# Substitutions in a minibinder against Rosistilla thioredoxin-1

The surface that the binder covers on thioredoxin-1 from Rosistilla is made mostly of loops, with a short stretch of helix alongside. The binder is a helical miniprotein of 67 residues.

Target sequence: MKLRDLQTLTDSKDQFVLLEFYADWSPCRSLTPCELTAVAAAHQTPLVVEHIDVTQSPGASEAFMIDTVPSVLLYRGGTLFQRWDGPCNPLIIVQDFEQVITEWAVCEACHE

Starting binder sequence: SPPFFDFDEVYFRFPEIQRRRGPDYRERLREIVEDLKRLARVSKDPETRRRAKSMASYIERILERQQ

A model of the two together, with the target as the first chain:
């Protein structure tokens, strides 16, 4: 996926976007897409998950300020809600993601 | 067991160095690159050689863009 396509995706206000930057030389990944998709569905919250290989997309890794891999970034509407840099327990990321979307939904409801 | 470290041991040093960024940061990154280049020369596993080369190149780009 091209850098411009990633930037368009992270600007979307219709969904949350989780980006995982990875390399084939890394022994671990930080996302469990099935668990994330299940959480998103349970909260009726649209989610897109994309995986970017930093060895094939050096422009993307520079644009998103990726130094370590894996790194995970959570976006919606151009806003970076959270990032996890370096190896992280995938279930911690699922828990953190659920917390973010729950708080976001409450904040949206408060605006009447 | 081999007289040298495996790839995973070298890999996990990298995120620790990036997190802390002490005064010897660049020298510690260069040590990782040298260990990866040694793995790329001596490993009998083609996948280990490929992974070591790719990671070494990535870290070298980080060292070059320091500014």

The loops contribute target residues Asp24 to Cys28, Val54, Thr55, Met65 to Pro70 and Pro87, and the helix contributes Pro58, Ser61 and Glu62. All structures and effects described here are computed predictions, plausible but untested by experiment.

Each trial alters the parent, meaning the best design so far, and is compared with it. Substitutions always refer to the binder. The first parent is the starting design, which cannot be placed reliably on the target.

## Trial 1. Arg51→Lys and Ser54→Asp

Arg51→Lys with Ser54→Asp, both in helix 3, gives a poorer predicted binder. The pair keeps one positive charge and adds a negative one. Neither design has a dependable binding mode, so no contacts explain the loss.

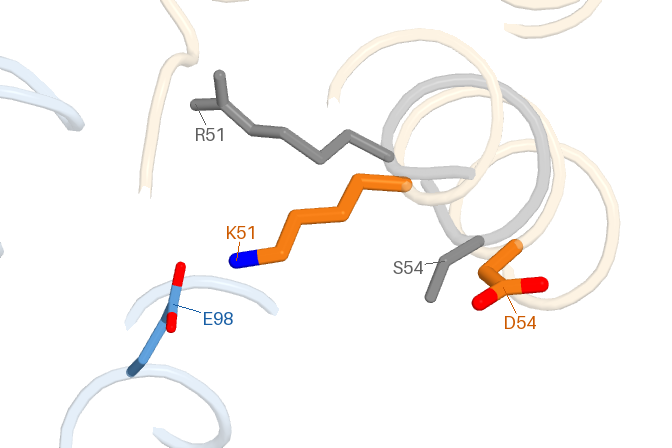
Arg51→Lys and Ser54→Asp near target Glu98, with the parent overlaid on the new pose, old side chains in gray, new ones in orange and target residues in blue. In every panel, a dashed line is a polar contact in that particular model; some don't hold up in repeat predictions, and the text doesn't count them.

## Trial 2. Arg21→His and Arg50→Tyr

Arg21→His in a loop and Arg50→Tyr in helix 3 are together expected to reduce affinity. Two positive side chains give way to rings, and the binder's position remains uncertain.

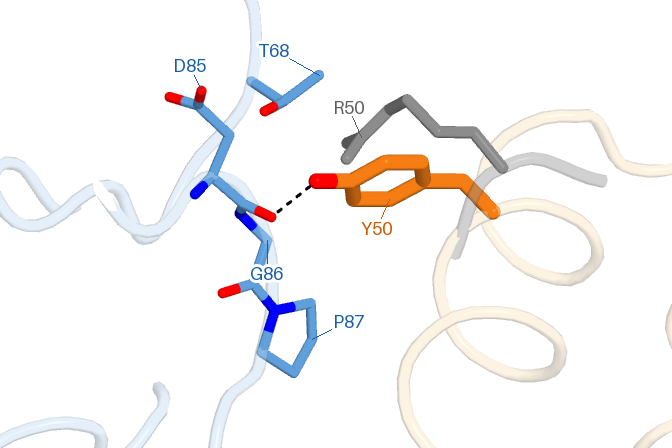
Arg50→Tyr with target Thr68, Asp85, Gly86 and Pro87, the parent overlaid on the new pose.

## Trial 3. Ser54→Leu

Ser54→Leu makes a poorer predicted binder. Exchanging a small hydroxyl side chain for a larger hydrocarbon one in helix 3 yields no defined interface.

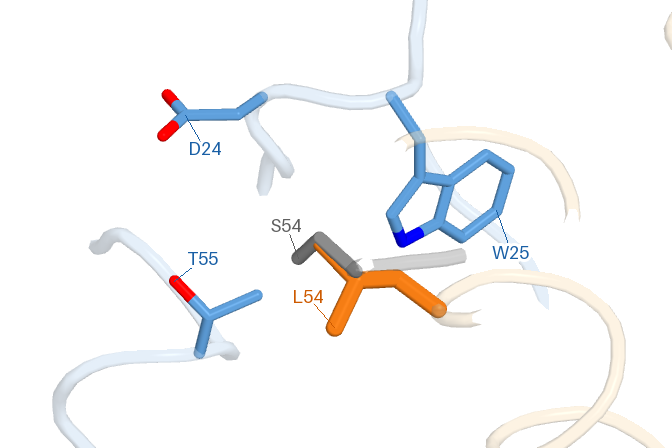
Ser54→Leu with target Asp24, Trp25 and Thr55.

## Trial 4. Arg50→Gln and Tyr58→Ile

With Arg50→Gln and Tyr58→Ile, predicted affinity falls. Helix 3 loses a charge and an aromatic ring, but there are no trustworthy contacts to show which matters.

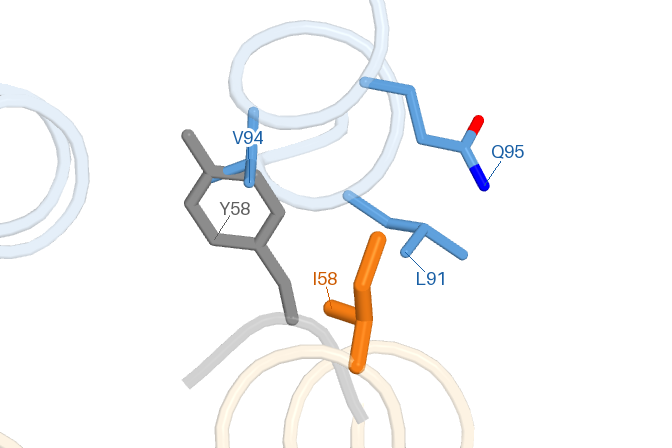
Tyr58→Ile with target Leu91, Val94 and Gln95, the parent overlaid on the new pose.

## Trial 5. Phe7→Tyr

Phe7→Tyr in helix 1 is expected to reduce affinity. The ring gains only a hydroxyl, and the unresolved complex offers no reason for the cost.

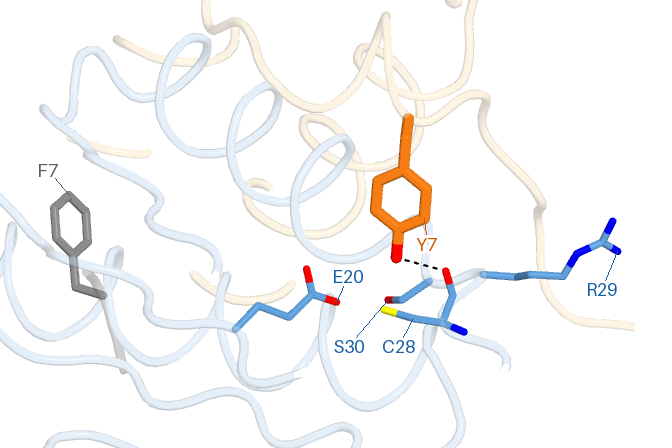
Phe7→Tyr with target Glu20, Cys28, Arg29 and Ser30, the parent overlaid on the new pose.

## Trial 6. Arg51→Glu and Arg65→Tyr

The variant carrying Arg51→Glu and Arg65→Tyr is a poorer predicted binder. One positive charge in helix 3 is reversed and another removed, with docking still ambiguous.

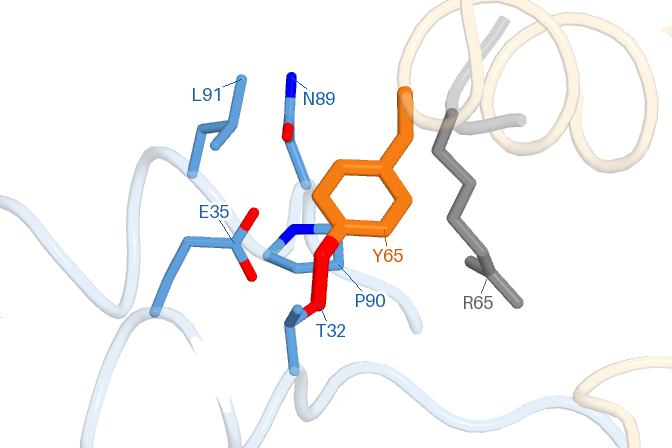
Arg65→Tyr with target Thr32, Glu35, Asn89, Pro90 and Leu91, the parent overlaid on the new pose.

## Trial 7. Met55→Val

Met55→Val lowers expected affinity. Valine is shorter than methionine and generally less suited to a helix, so helix 3 itself may suffer. No reliable interface emerges.

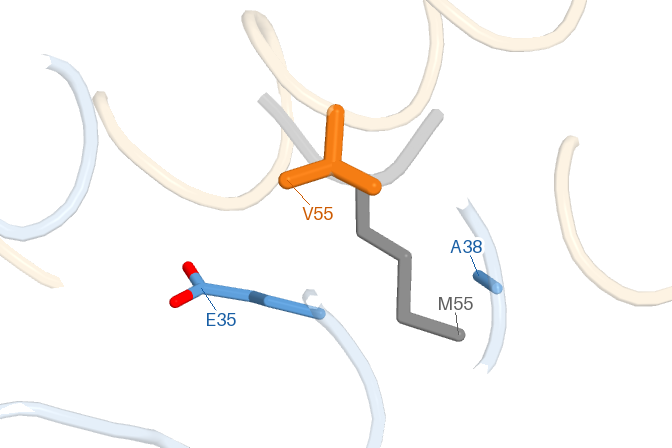
Met55→Val with target Glu35 and Ala38, the parent overlaid on the new pose.

## Trial 8. Arg51→Leu

Arg51→Leu yields a poorer predicted binder. Leucine favors helices but lacks arginine's charge and hydrogen-bond donors. The binder still finds no settled site.

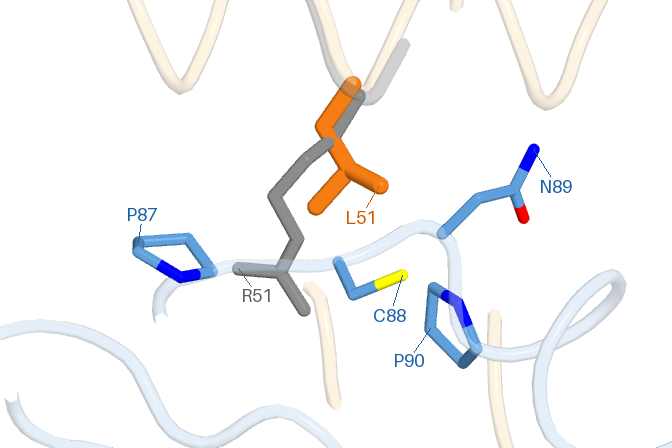
Arg51→Leu with target Pro87, Cys88, Asn89 and Pro90, the parent overlaid on the new pose.

## Trial 9. Met55→Ile

Met55→Ile is expected to reduce affinity, again without a dependable placement. Like valine, isoleucine branches close to the backbone, which suggests that this position prefers a flexible, unbranched chain.

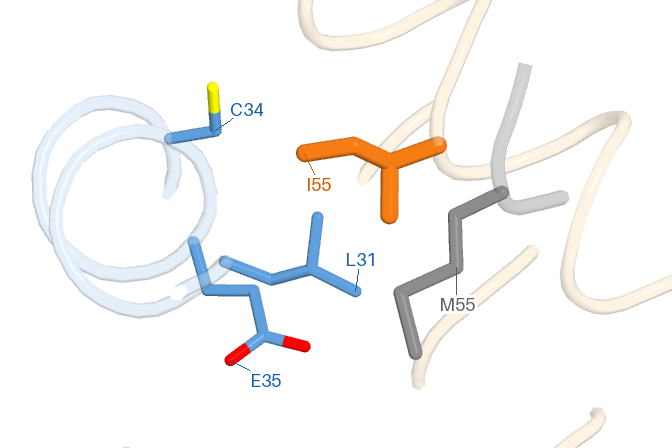
Met55→Ile with target Leu31, Cys34 and Glu35, the parent overlaid on the new pose.

## Trial 10. Tyr11→Asp and Gln18→Asp

Combining Tyr11→Asp and Gln18→Asp produces a poorer predicted binder. Helix 1 loses a ring and gains two short acidic side chains, whose partners cannot be assigned.

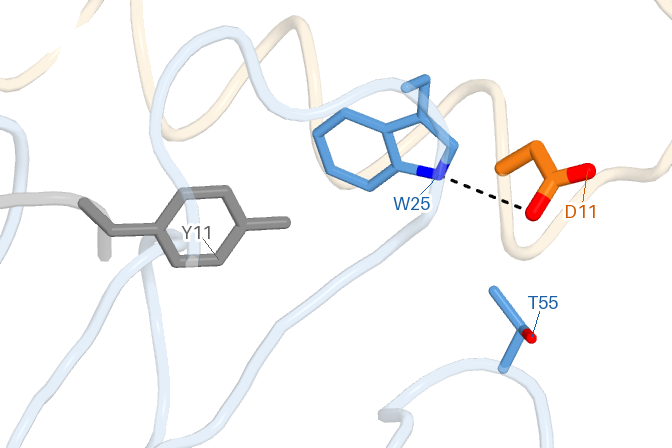
Tyr11→Asp with target Trp25 and Thr55, the parent overlaid on the new pose.

## Trial 11. Ser54→Trp and Tyr58→Met

Ser54→Trp with Tyr58→Met weakens predicted binding. The pair in effect moves the aromatic bulk one turn along helix 3, and leaves the binding mode undefined.

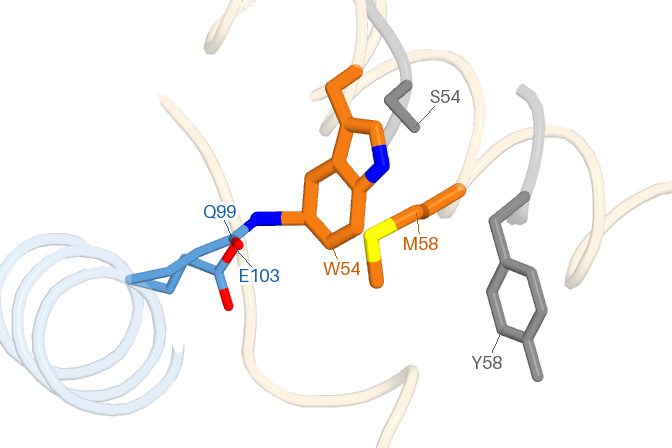
Ser54→Trp and Tyr58→Met with target Gln99 and Glu103, the parent overlaid on the new pose.

## Trial 12. Tyr58→Trp and Arg61→Leu

Tyr58→Trp and Arg61→Leu together are expected to reduce affinity. A larger ring and extra nonpolar surface fail to anchor helix 3, and the starting design remains the parent.

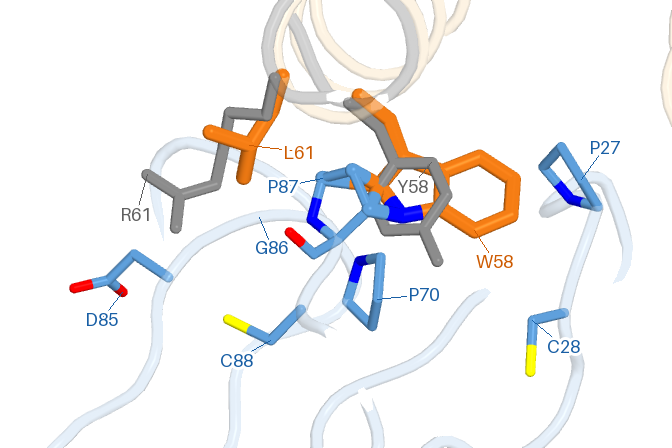
Tyr58→Trp and Arg61→Leu with target Pro27, Cys28, Pro70 and Asp85 to Cys88, the parent overlaid on the new pose.

## Trial 13. Tyr58→Phe and Ile62→Val

Tyr58→Phe with Ile62→Val gives a far better predicted binder. Where the parent has no assignable contacts, helix 3 now takes a defined position. Binder Phe58 nestles against target Trp25, Val54, Ile66, Asp67 and Thr68, while binder Val62, one turn along, rests against target Asp67.

Each substitution trims a side chain, removing a hydroxyl at 58 and a carbon at 62. A plain phenyl ring plausibly suits the partly hydrophobic hollow, where a buried hydroxyl would need a partner, and valine may let the helix sit closer. Neither change is tested alone, so the credit belongs to the pair. Both are carried forward.

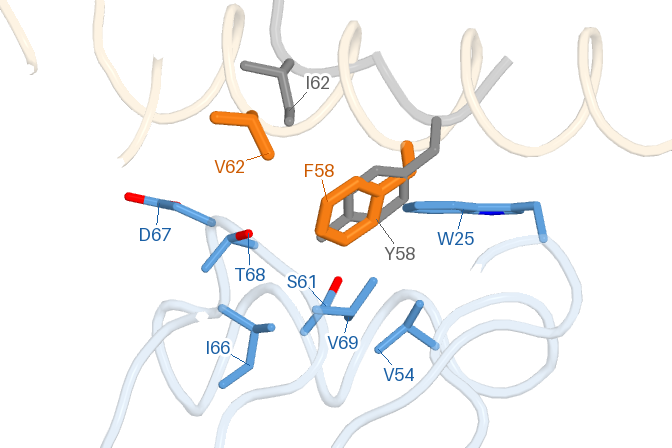
Tyr58→Phe and Ile62→Val with target Trp25, Val54, Ser61 and Ile66 to Val69.

## Trial 14. Pro15→Val

Pro15→Val in helix 1 is expected to enhance affinity greatly. The proline only grazes target Pro87, whereas the valine sits firmly against it. Binder Asp8 also comes into contact with target Pro27.

Valine offers a compact nonpolar surface to the ring of Pro87 and restores the backbone NH that proline lacks. The new contact two turns away suggests that the helix as a whole seats better. Val15 joins Phe58 and Val62 in the parent.

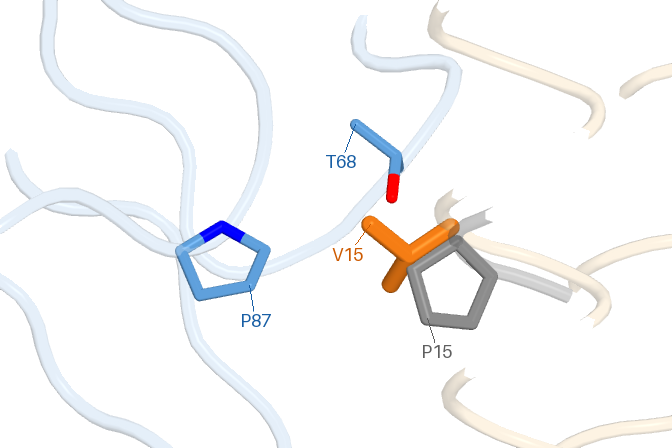
Pro15→Val with target Thr68 and Pro87.

## Trial 15. Ser54→Asp and Gln66→Leu

Ser54→Asp with Gln66→Leu leaves predicted affinity essentially unchanged. Binder Ser54 touches target Trp25 and hydrogen-bonds to it, while the aspartate keeps only the touch. Binder Gln66 hydrogen-bonds to target Asp67, but the leucine makes no lasting contact.

These two bonds seem to add little, perhaps because water can satisfy the same groups. The parent is kept.

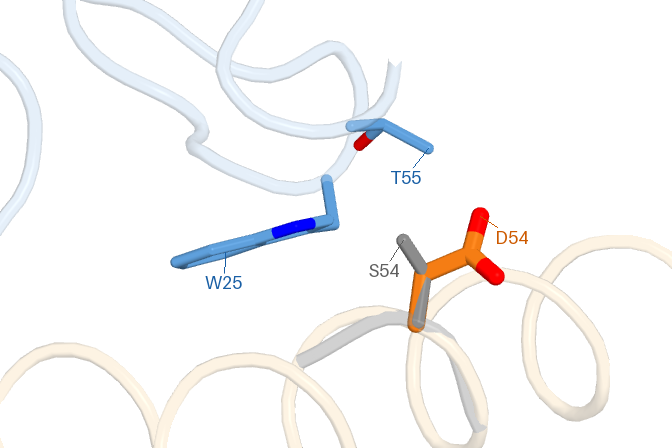
Ser54→Asp with target Trp25 and Thr55.

## Trial 16. Ser54→Val and Phe58→Asp

The design with Ser54→Val and Phe58→Asp is a far poorer predicted binder. It can no longer be placed reliably, forfeiting both the serine's hydrogen bond to target Trp25 and the ring's extensive packing.

Aspartate at 58 is the likelier cause, since it would put a short, negative side chain among target Trp25, Val54 and Ile66 and near the acidic Asp67. Losing the serine's bond was tolerated in trial 15, although the valine may carry its own cost. The parent stands.

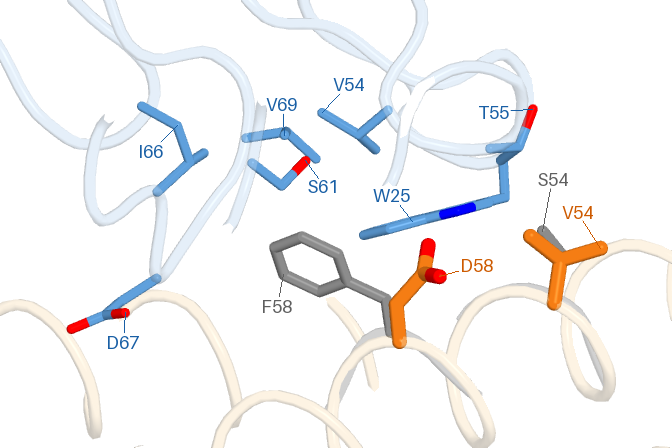
Ser54→Val and Phe58→Asp laid onto the parent's pose, with target Trp25, Val54, Thr55, Ser61, Ile66, Asp67 and Val69.

## Trial 17. Tyr11→Lys and Arg61→Gln

Tyr11→Lys and Arg61→Gln are together expected to reduce affinity sharply. In helix 1, Tyr11 lies against target Trp25, Ser26, Pro27 and Pro87, and hydrogen-bonds to Ser26 and the backbone of Val69. Lysine offers only a hydrogen bond to the Trp25 backbone. In helix 3, Arg61 leans on target Pro58, which the glutamine scarcely reaches.

Binder Asp8 and Phe12 also lose contact with target Pro27, and Phe12 with Cys28. Binder Arg65 gains contact with target Met65, but binder Glu47 approaches the like-charged target Asp24. The pattern suggests that helix 1 loosens without its ring, though the change at 61 may contribute. Neither substitution is retained.

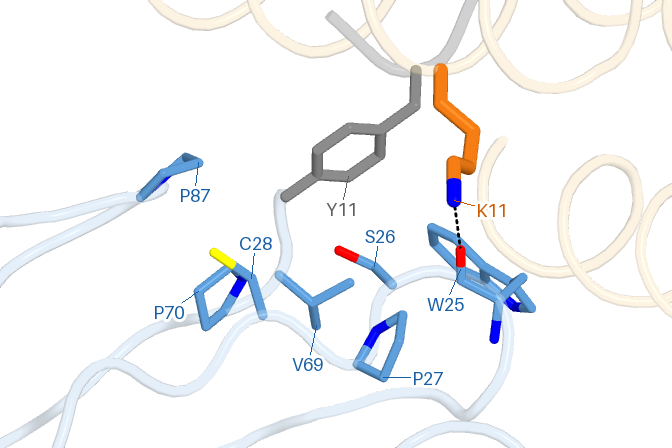
Tyr11→Lys with target Trp25 to Cys28, Val69, Pro70 and Pro87.

## Trial 18. Arg51→His and Gln66→Val

With Arg51→His and Gln66→Val, the design is about as good a predicted binder as the parent. Arg51 lies along target Trp25 and hydrogen-bonds to its backbone. Histidine loses that bond but touches both Trp25 and Asp24, while binder Ser54 stops packing against Trp25. Valine at 66 gives up the bond to target Asp67 and has no steady partner.

The histidine's contacts may offset these losses, and the Gln66 bond again looks dispensable. The parent is unchanged.

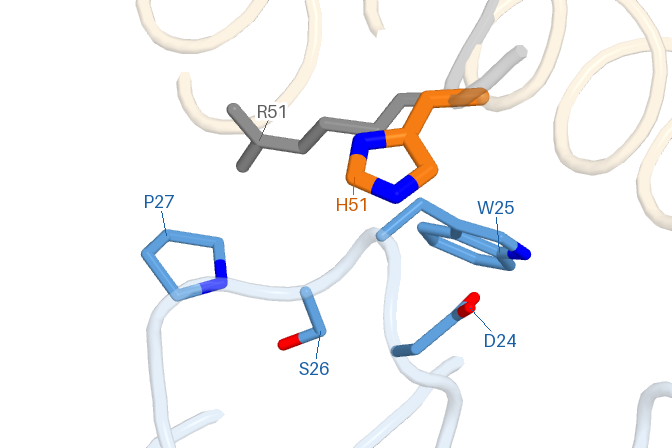
Arg51→His with target Asp24, Trp25, Ser26 and Pro27.

## Trial 19. Tyr11→Leu and Arg65→His

Tyr11→Leu with Arg65→His is expected to reduce affinity. Leucine still touches target Trp25 and Ser26, but misses Pro27 and Pro87 and cannot make tyrosine's hydrogen bonds. Arg65 in helix 3 forms salt bridges with target Glu62 and Asp67 and a hydrogen bond to the Ile66 backbone. The shorter, mostly neutral histidine keeps only packing against Glu62.

Binder Phe14 gains contact with target Trp25, yet Asp8 and Phe12 lose the same contacts as in trial 17. That recurrence suggests Tyr11 helps seat helix 1, although its share of the loss cannot be separated from that of Arg65. The pair is discarded.

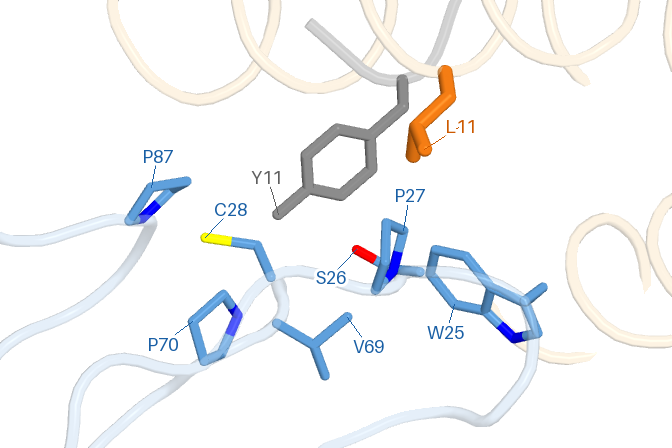
Tyr11→Leu with target Trp25 to Cys28, Val69, Pro70 and Pro87.

## The best design and what the target favors

The best design is that of trial 14, carrying Pro15→Val, Tyr58→Phe and Ile62→Val. It is a far better predicted binder than the starting design and has a confidently modelled interface.

Final binder sequence: SPPFFDFDEVYFRFVEIQRRRGPDYRERLREIVEDLKRLARVSKDPETRRRAKSMASFIERVLERQQ

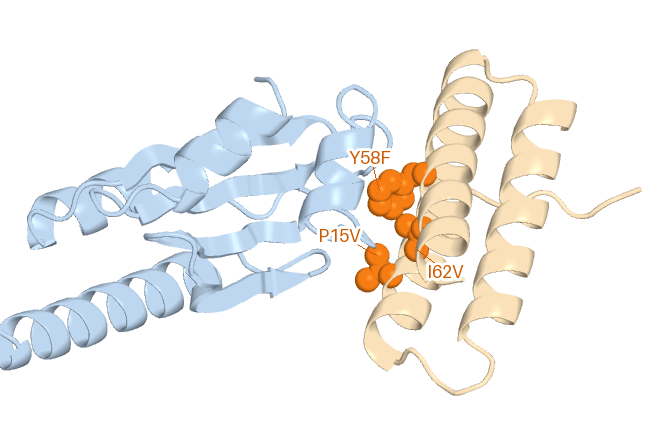
The final complex, with the target in pale blue, the binder in pale orange and side chains that differ from the start as orange spheres.

The predictions favor two helices gathered around target Trp25, which meets binder Phe7, Tyr11, Arg51, Ser54, Met55 and Phe58. On helix 3, they favor phenylalanine at 58, in the hollow beside target Val54 and Ile66, together with the small valine at 62. On helix 1, they favor a compact nonpolar residue at 15 against target Pro87, and tyrosine at 11, whose ring and hydroxyl combine packing with hydrogen bonding.

The target's acidic groups are matched by binder arginines: Arg21 with Asp67, Arg50 with Asp24, and Arg65 with Glu62 and Asp67. None of these is tested alone. Binder position 66 appears permissive, and the final interface accommodates His51 or Asp54 without predicted gain.

The predictions argue against proline at 15, charge at 58, loss of the tyrosine at 11 and shortening of Arg65, the last three on the evidence of paired substitutions. More tentatively, from trials with no settled binding mode, they also disfavor valine or isoleucine at 55 and bulky residues at 54.